# A helical minibinder against an archaeal Nmd3 domain protein

The target is an archaeal protein containing an Nmd3 N-terminal domain. Its site is a hydrophobic patch between a helix and neighboring strands, bordered by loops and charged residues.

Target sequence: MKVKNSNKHPEYFEAILQLRPASPKLIDFIASEIERRPDVKISKIVDFKTGIDIYLTNQRFARSTLAPMIKRKFDGKLTITKALYGRHRQTNKLIYRATILFRLDEESADEDGDNEKQDE

The binder has 92 residues and meets the site mainly through its third helix.

Starting sequence: NPSGANLEADRRLVARYRSPVADLGREVAEIRRLPPGEVDIEGADRVAADIRRIKRQHRESASRLNSRAQIYFGFFSQQLLAYEELIERAKQ

The predicted pose of the binder on its target:
Amino acid sequence: MKVKNSNKHPEYFEAILQLRPASPKLIDFIASEIERRPDVKISKIVDFKTGIDIYLTNQRFARSTLAPMIKRKFDGKLTITKALYGRHRQTNKLIYRATILFRLDEESADEDGDNEKQDE
Amino acid sequence: NPSGANLEADRRLVARYRSPVADLGREVAEIRRLPPGEVDIEGADRVAADIRRIKRQHRESASRLNSRAQIYFGFFSQQLLAYEELIERAKQ
């Protein structure tokens, strides 16, 4: 039967950093910057064929510090969107999650040289 | 160095994950060397099962991973996902 445990609770995150693709240099930089912020945690990481999504617990850091640093250091396109996630009934505050998409330029993403038609 | 113990733990975690992923990469490469019609289906299924087992083991350890290990685990999982797709394609 389907195990419906308390699988991840995305409520621990405020932002999703989407890397398309992920590359060793890019993820190493991001890991280093997050380590410098003890107040910022990764709540989970989701993998896709096209990259990874990193769920972060601090929206301000993700949008205002990390994303600009990535854009300055790596060649790519940065897109930031903000979506209403819900509303806290008791406080009546709106709850937002930010999605930060960084599309690395193909030249920067081509680390392994497996450009020989990925038919295998 | 106040992070000495953390650095050593990071190194052990990376080594623990790197070796199984590298072994699977080699097995997938062997499958890729064969023409699609010559792939050993039972062997390919065994590799796919090993990939799923390793992904499950990593997931079960997730609460103990530091940020760097979590990110590298995500990157390795992306590679394993690509390997699963390659194996499925090779079985066609």

All structures and outcomes here are computational predictions, and none has been checked by experiment. Each mutant is compared with its parent, the best design up to that point.

## Facing the target's helix and strands

What does G74N do in the middle of the binder's third helix?

Predicted affinity decreases sharply. G74 only grazes the target's I45, D47 and I52, and the mutant cannot be placed reliably on the target. Asparagine may be too bulky or polar for this close approach. Glycine stays.

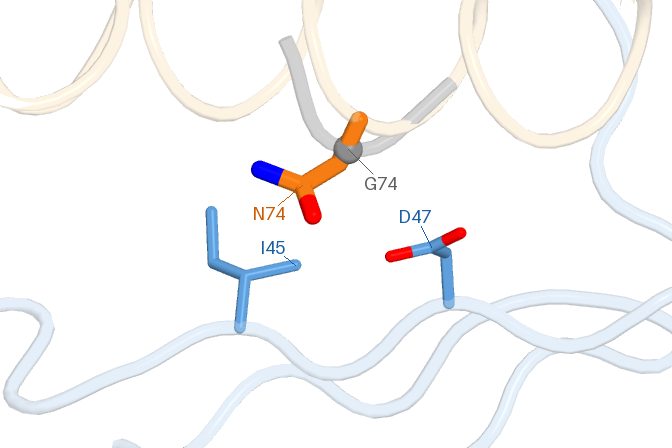
G74N near the target's I45 and D47, with the old side chain in gray, the new one in orange and target residues in blue. In every panel, a dashed line is a polar contact in that particular model; the text goes by what most predictions agree on, which may be fewer bonds.

How does the binder fare with R68Y, earlier in the same helix?

The change is expected to reduce affinity and is dropped. R68 forms salt bridges with the target's D28 and E35, hydrogen bonds to S32 and rests against A31. The mutant's pose is uncertain, but a neutral tyrosine probably cannot replace a positive charge beside this acidic helix.

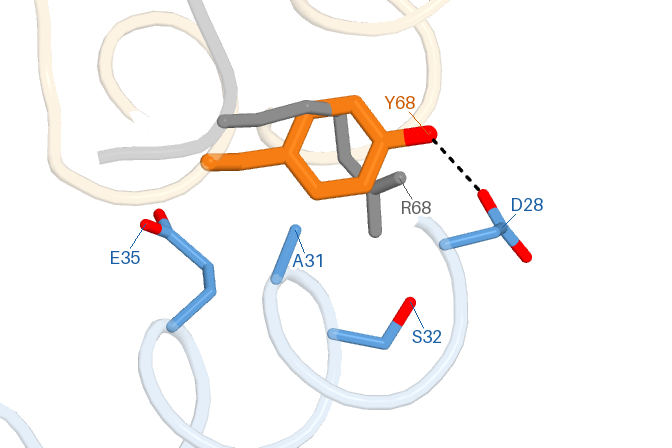
R68Y with the target's D28, A31, S32 and E35.

What follows from K55R in the binder's second helix?

Predicted affinity increases. K55 has no lasting contact with the target, whereas R55 forms a salt bridge with the target's D47. The charge is the same, so arginine's longer reach and broad guanidinium group probably make the difference. This mutant becomes the parent.

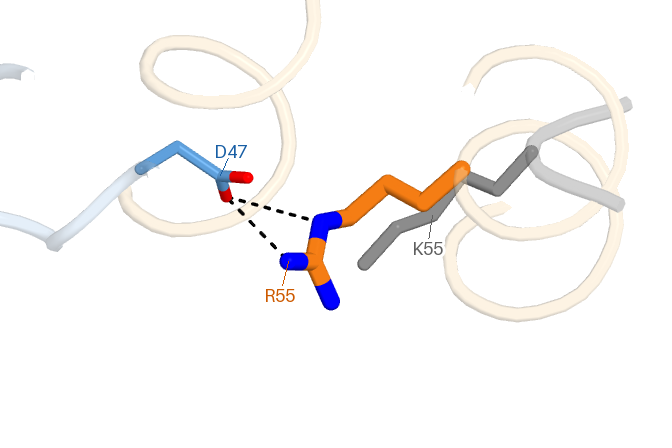
K55R with the target's D47.

What is the effect of I71V in the third helix?

Predicted affinity is about the same, and isoleucine stays. I71 nestles among the target's I27, I30, A31, I42, I45 and I54, of which the shorter valine keeps I27 and A31. Elsewhere, binder Y72 gains contact with target A31, while binder R68 and Q70 lose their respective links to target D28 and I42. The contacts do not explain why these losses cost so little.

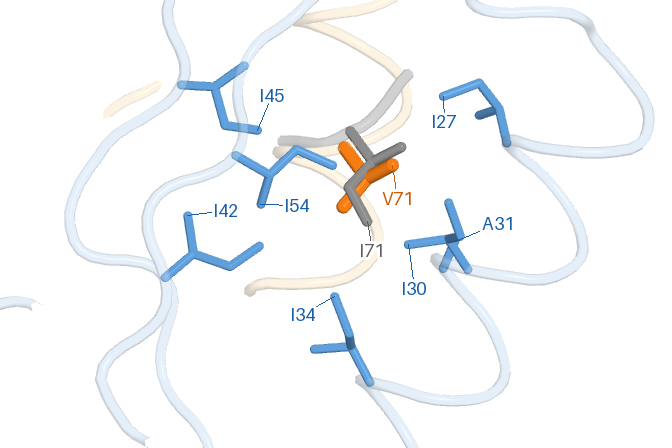
I71V among the target's I27, I30, A31, I34, I42, I45 and I54.

## Around position 77 and the aromatic side chains

How does the binder respond to S77G, further along the third helix?

Predicted affinity increases greatly, and the change is carried forward. S77 touches and hydrogen bonds to the target's D47, which glycine hardly reaches. Binder Q78 meanwhile leaves target I52, gains contact with A22 and T50, and hydrogen bonds to the A22 backbone. Removing the side chain may let the helix settle more favorably, outweighing both the lost bond and glycine's usual cost in a helix.

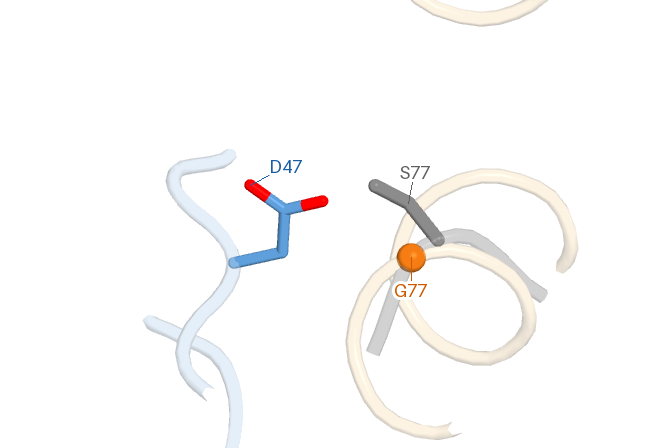
S77G beside the target's D47.

What happens with G77Q at that same position?

A large decrease in predicted affinity follows, so glycine remains. Glutamine lies against the target's D47, making more contact than glycine does. That added bulk may hold the helix away from the strand.

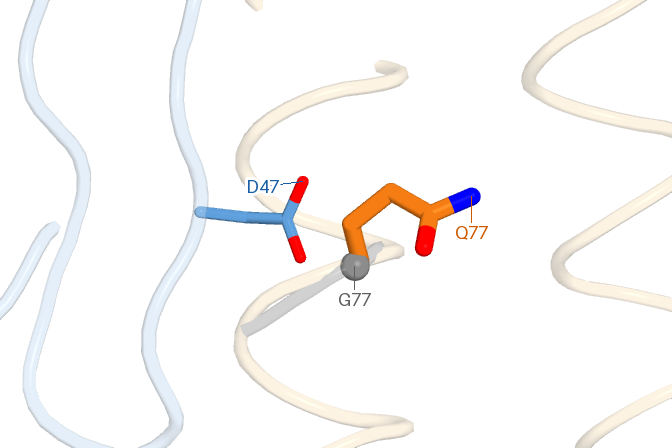
G77Q beside the target's D47.

What comes of exchanging one binder ring for another with Y72H?

Predicted affinity holds roughly steady, and the parent is kept. Y72 leans on the target's I27 and hydrogen bonds to D28, while histidine only brushes them. Those tyrosine contacts therefore seem dispensable.

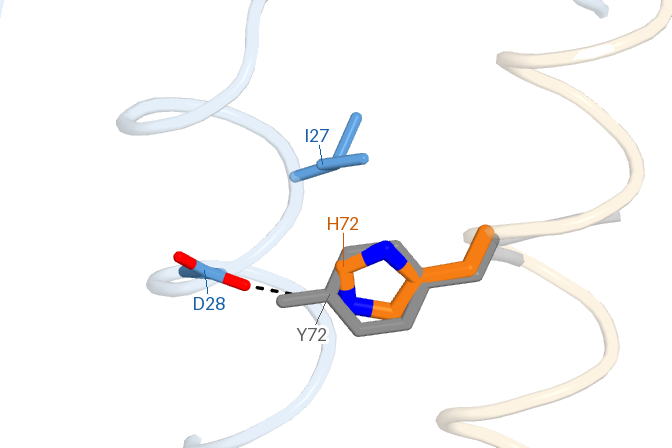
Y72H with the target's I27 and D28.

How do F75Y and Q78W act together in the third helix?

They are expected to reduce affinity severely, and neither is kept. Y75 retains phenylalanine's contacts with the target's A22, P24 and I27 but loses S23. W78 spreads across target P21, A22, K49 and G51, trading glutamine's hydrogen bonds to the A22 and G51 backbone for a bond to the K49 backbone. Binder I71 and E85 also lose packing against target I54 and K49, respectively. Larger side chains may disturb the fit, but neither change can be singled out.

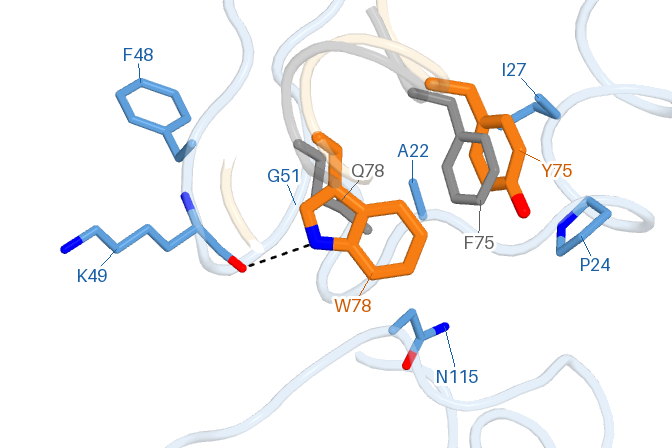
F75Y and Q78W with target residues including A22, P24, I27, K49 and G51.

Where does G77N leave the binder?

Predicted affinity decreases, though less than with glutamine, and G77 stays. Asparagine also presses against the target's D47. Serine, glutamine and asparagine all trail glycine, which suggests that this spot favors having no side chain, although the penalty does not simply follow size.

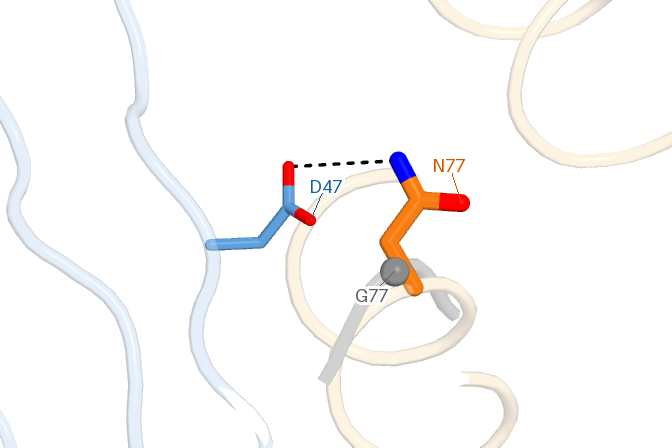
G77N beside the target's D47.

## The rim of the interface

What does N1Y do at the binder's amino terminus?

It leaves predicted affinity essentially unchanged and is not adopted. N1 sits in a loop with no persistent target contact, and tyrosine merely skims the target's P38, probably burying too little surface to matter.

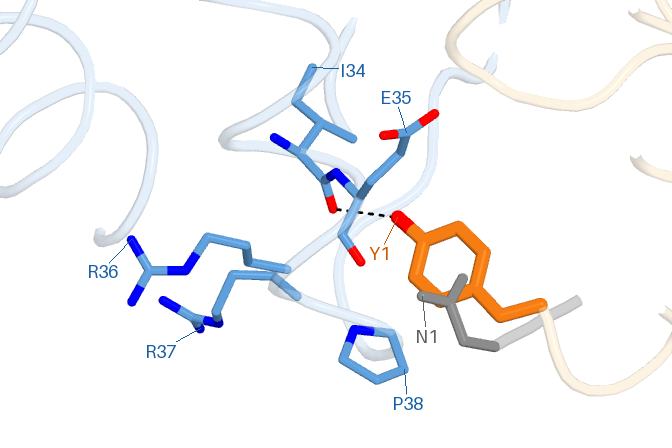
N1Y with the target's I34, E35, R36, R37 and P38.

How does A82L play out, late in the third helix?

No appreciable shift in affinity is predicted, so alanine stays. Both side chains only graze the target's K49, and binder Q78 loses contact with target T50. The extra hydrophobic bulk appears to find nothing to fill.

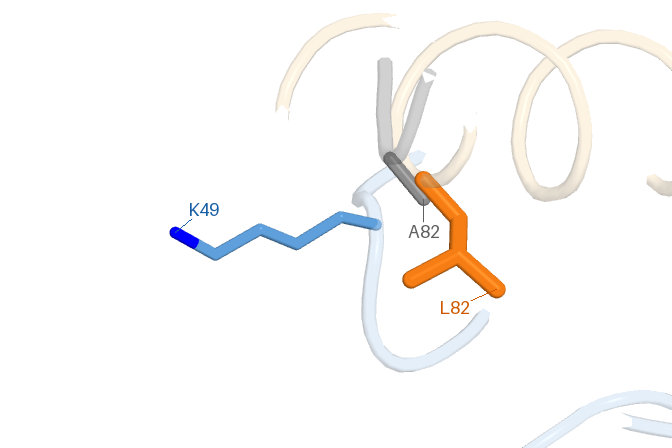
A82L near the target's K49.

What results from pairing H58L in the second helix with E85D in the third?

The pair is expected to enhance affinity, and both changes enter the parent. Neither histidine nor leucine at position 58 holds a target contact, and D85 keeps glutamate's packing and salt bridge with the target's K49. The contacts do not account for the gain, and neither change can be credited alone.

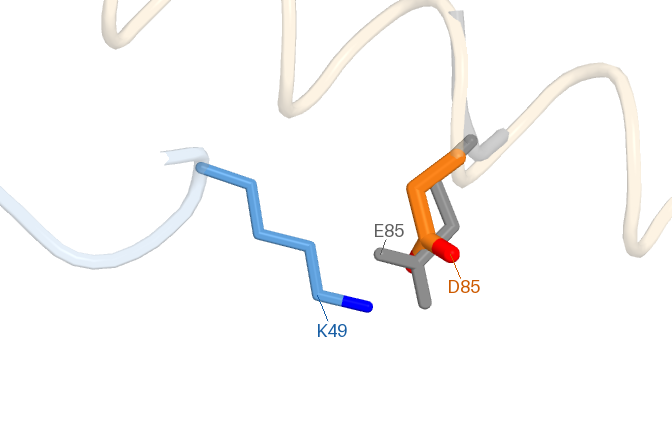
E85D beside the target's K49.

## Along the contact face of the third helix

What happens when the binder carries both I71V and L81P?

Predicted affinity decreases steeply, and the parent stands. V71 loses the target's I42. L81 lies across target D47, F48 and K49, whereas proline reaches only K49, and binder Q78 loses target T50. Proline tends to break helices and I71V is tolerated in an earlier parent, so L81P is the likelier cause, though it is not tested alone.

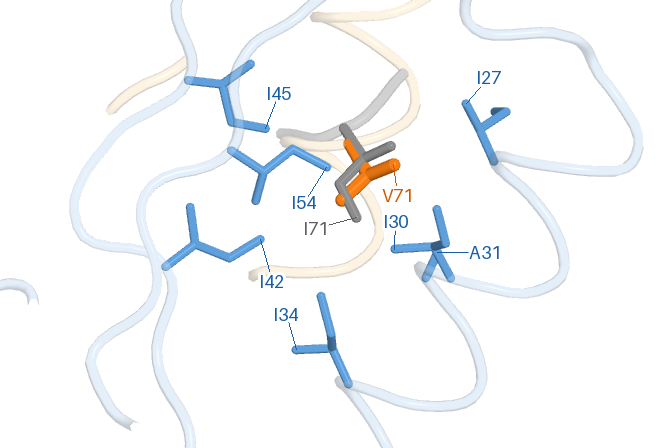
I71V with target residues including I27, A31, I42, I45 and I54.

What does adding a methyl group through S67T do?

Predicted affinity stays level, and serine is retained. S67 touches the target's I42, and threonine extends that contact to I34 and E35. A wider footprint alone does not ensure stronger predicted binding.

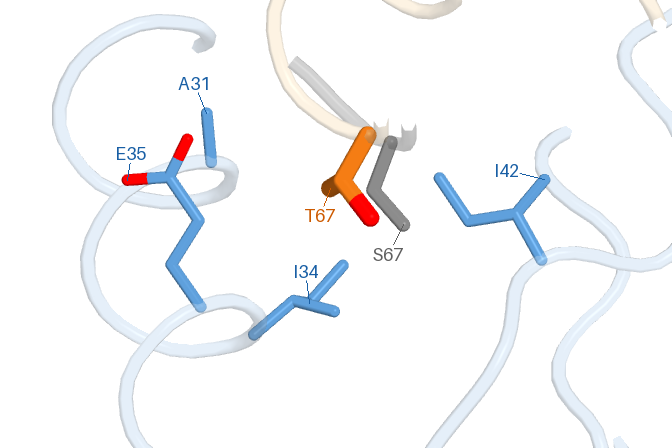
S67T with the target's A31, I34, E35 and I42.

How does a mutant combining F75K and L81W compare?

Its predicted affinity decreases, so both changes are set aside. K75 gains a hydrogen bond to the target's A22 backbone and a salt bridge with D112, but gives up phenylalanine's contacts with S23 and P24. W81 meets the same target residues as leucine, while binder Q78 gains target K49 and loses its A22 packing and G51 hydrogen bond. The new polar contacts may not repay these losses, but the effects of the two changes cannot be separated.

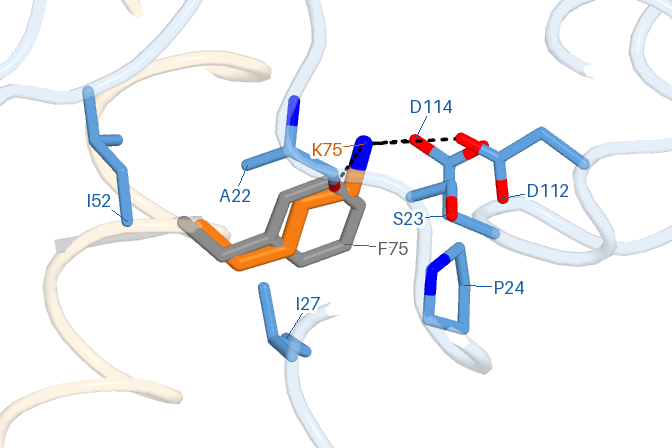
F75K with target residues including A22, S23, P24, I27 and D112.

What is the effect of shortening a polar side chain with Q78S?

Affinity is predicted to be much the same, and glutamine stays. Q78 hydrogen bonds to the target's backbone at A22 and G51. Serine bonds at F48 and G51, which may offset its lost packing against A22 and T50.

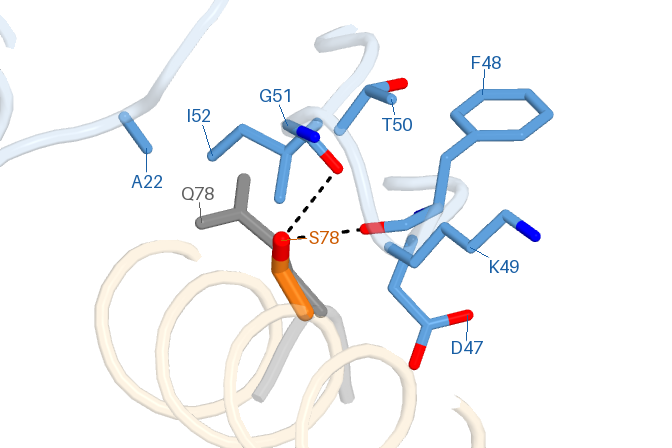
Q78S with target residues including A22, F48, T50 and G51.

How does the binder fare with G74A?

Predicted affinity hardly moves, and the parent is kept. Alanine rests against the target's I45 and I52, which glycine scarcely touches. Taken with G74N, this suggests room for a methyl group but not for a larger, polar amide.

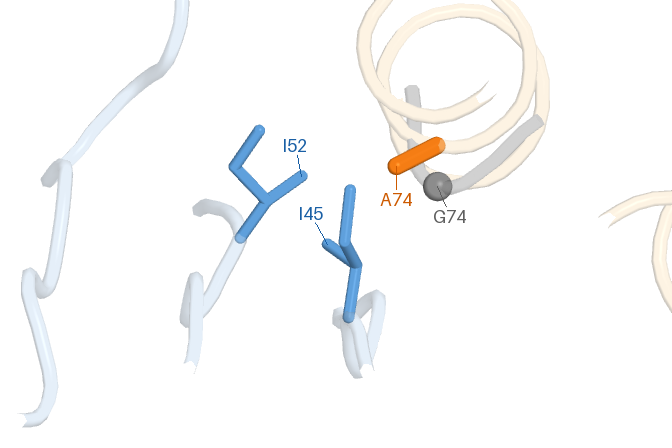
G74A with the target's I45 and I52.

## The interface as a whole

The best design carries K55R, H58L, S77G and E85D, and its predicted affinity is far higher than that of the start.

Final sequence: NPSGANLEADRRLVARYRSPVADLGREVAEIRRLPPGEVDIEGADRVAADIRRIRRQLRESASRLNSRAQIYFGFFGQQLLAYEDLIERAKQ

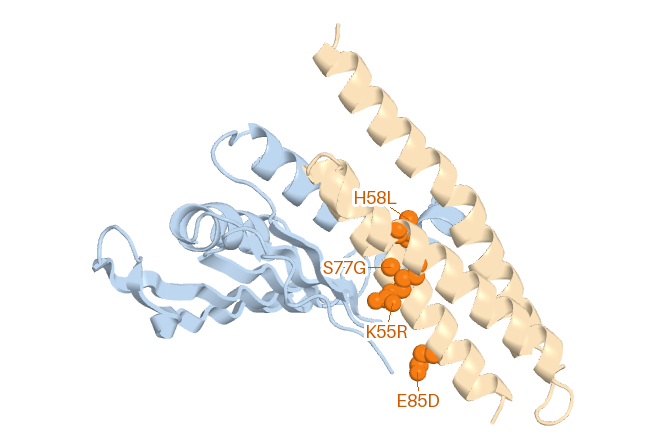
The final complex, with the target in pale blue, the binder in pale orange and the side chains that differ from the start as orange spheres.

The predictions favor a binder helix that lays hydrophobic side chains along the site: I71 in the target's isoleucine-rich patch, F75 beside P24 and I27, and L81 against F48. Complementary charges surround them, with binder R68 meeting target D28 and E35, binder R55 meeting D47, and an acidic residue at binder position 85 meeting K49. Aspartate there is favored in combination with L58.

Where the helix passes the target's strands, the predictions favor very small residues: glycine at 77, and glycine or alanine at 74. Position 78 suits glutamine or serine, both able to hydrogen bond to the target's backbone, while positions 1, 67, 72 and 82 tolerate the alternatives tried. The predictions argue against asparagine at 74, polar side chains at 77 and tyrosine at 68, and against the pairs F75Y with Q78W, F75K with L81W, and I71V with L81P.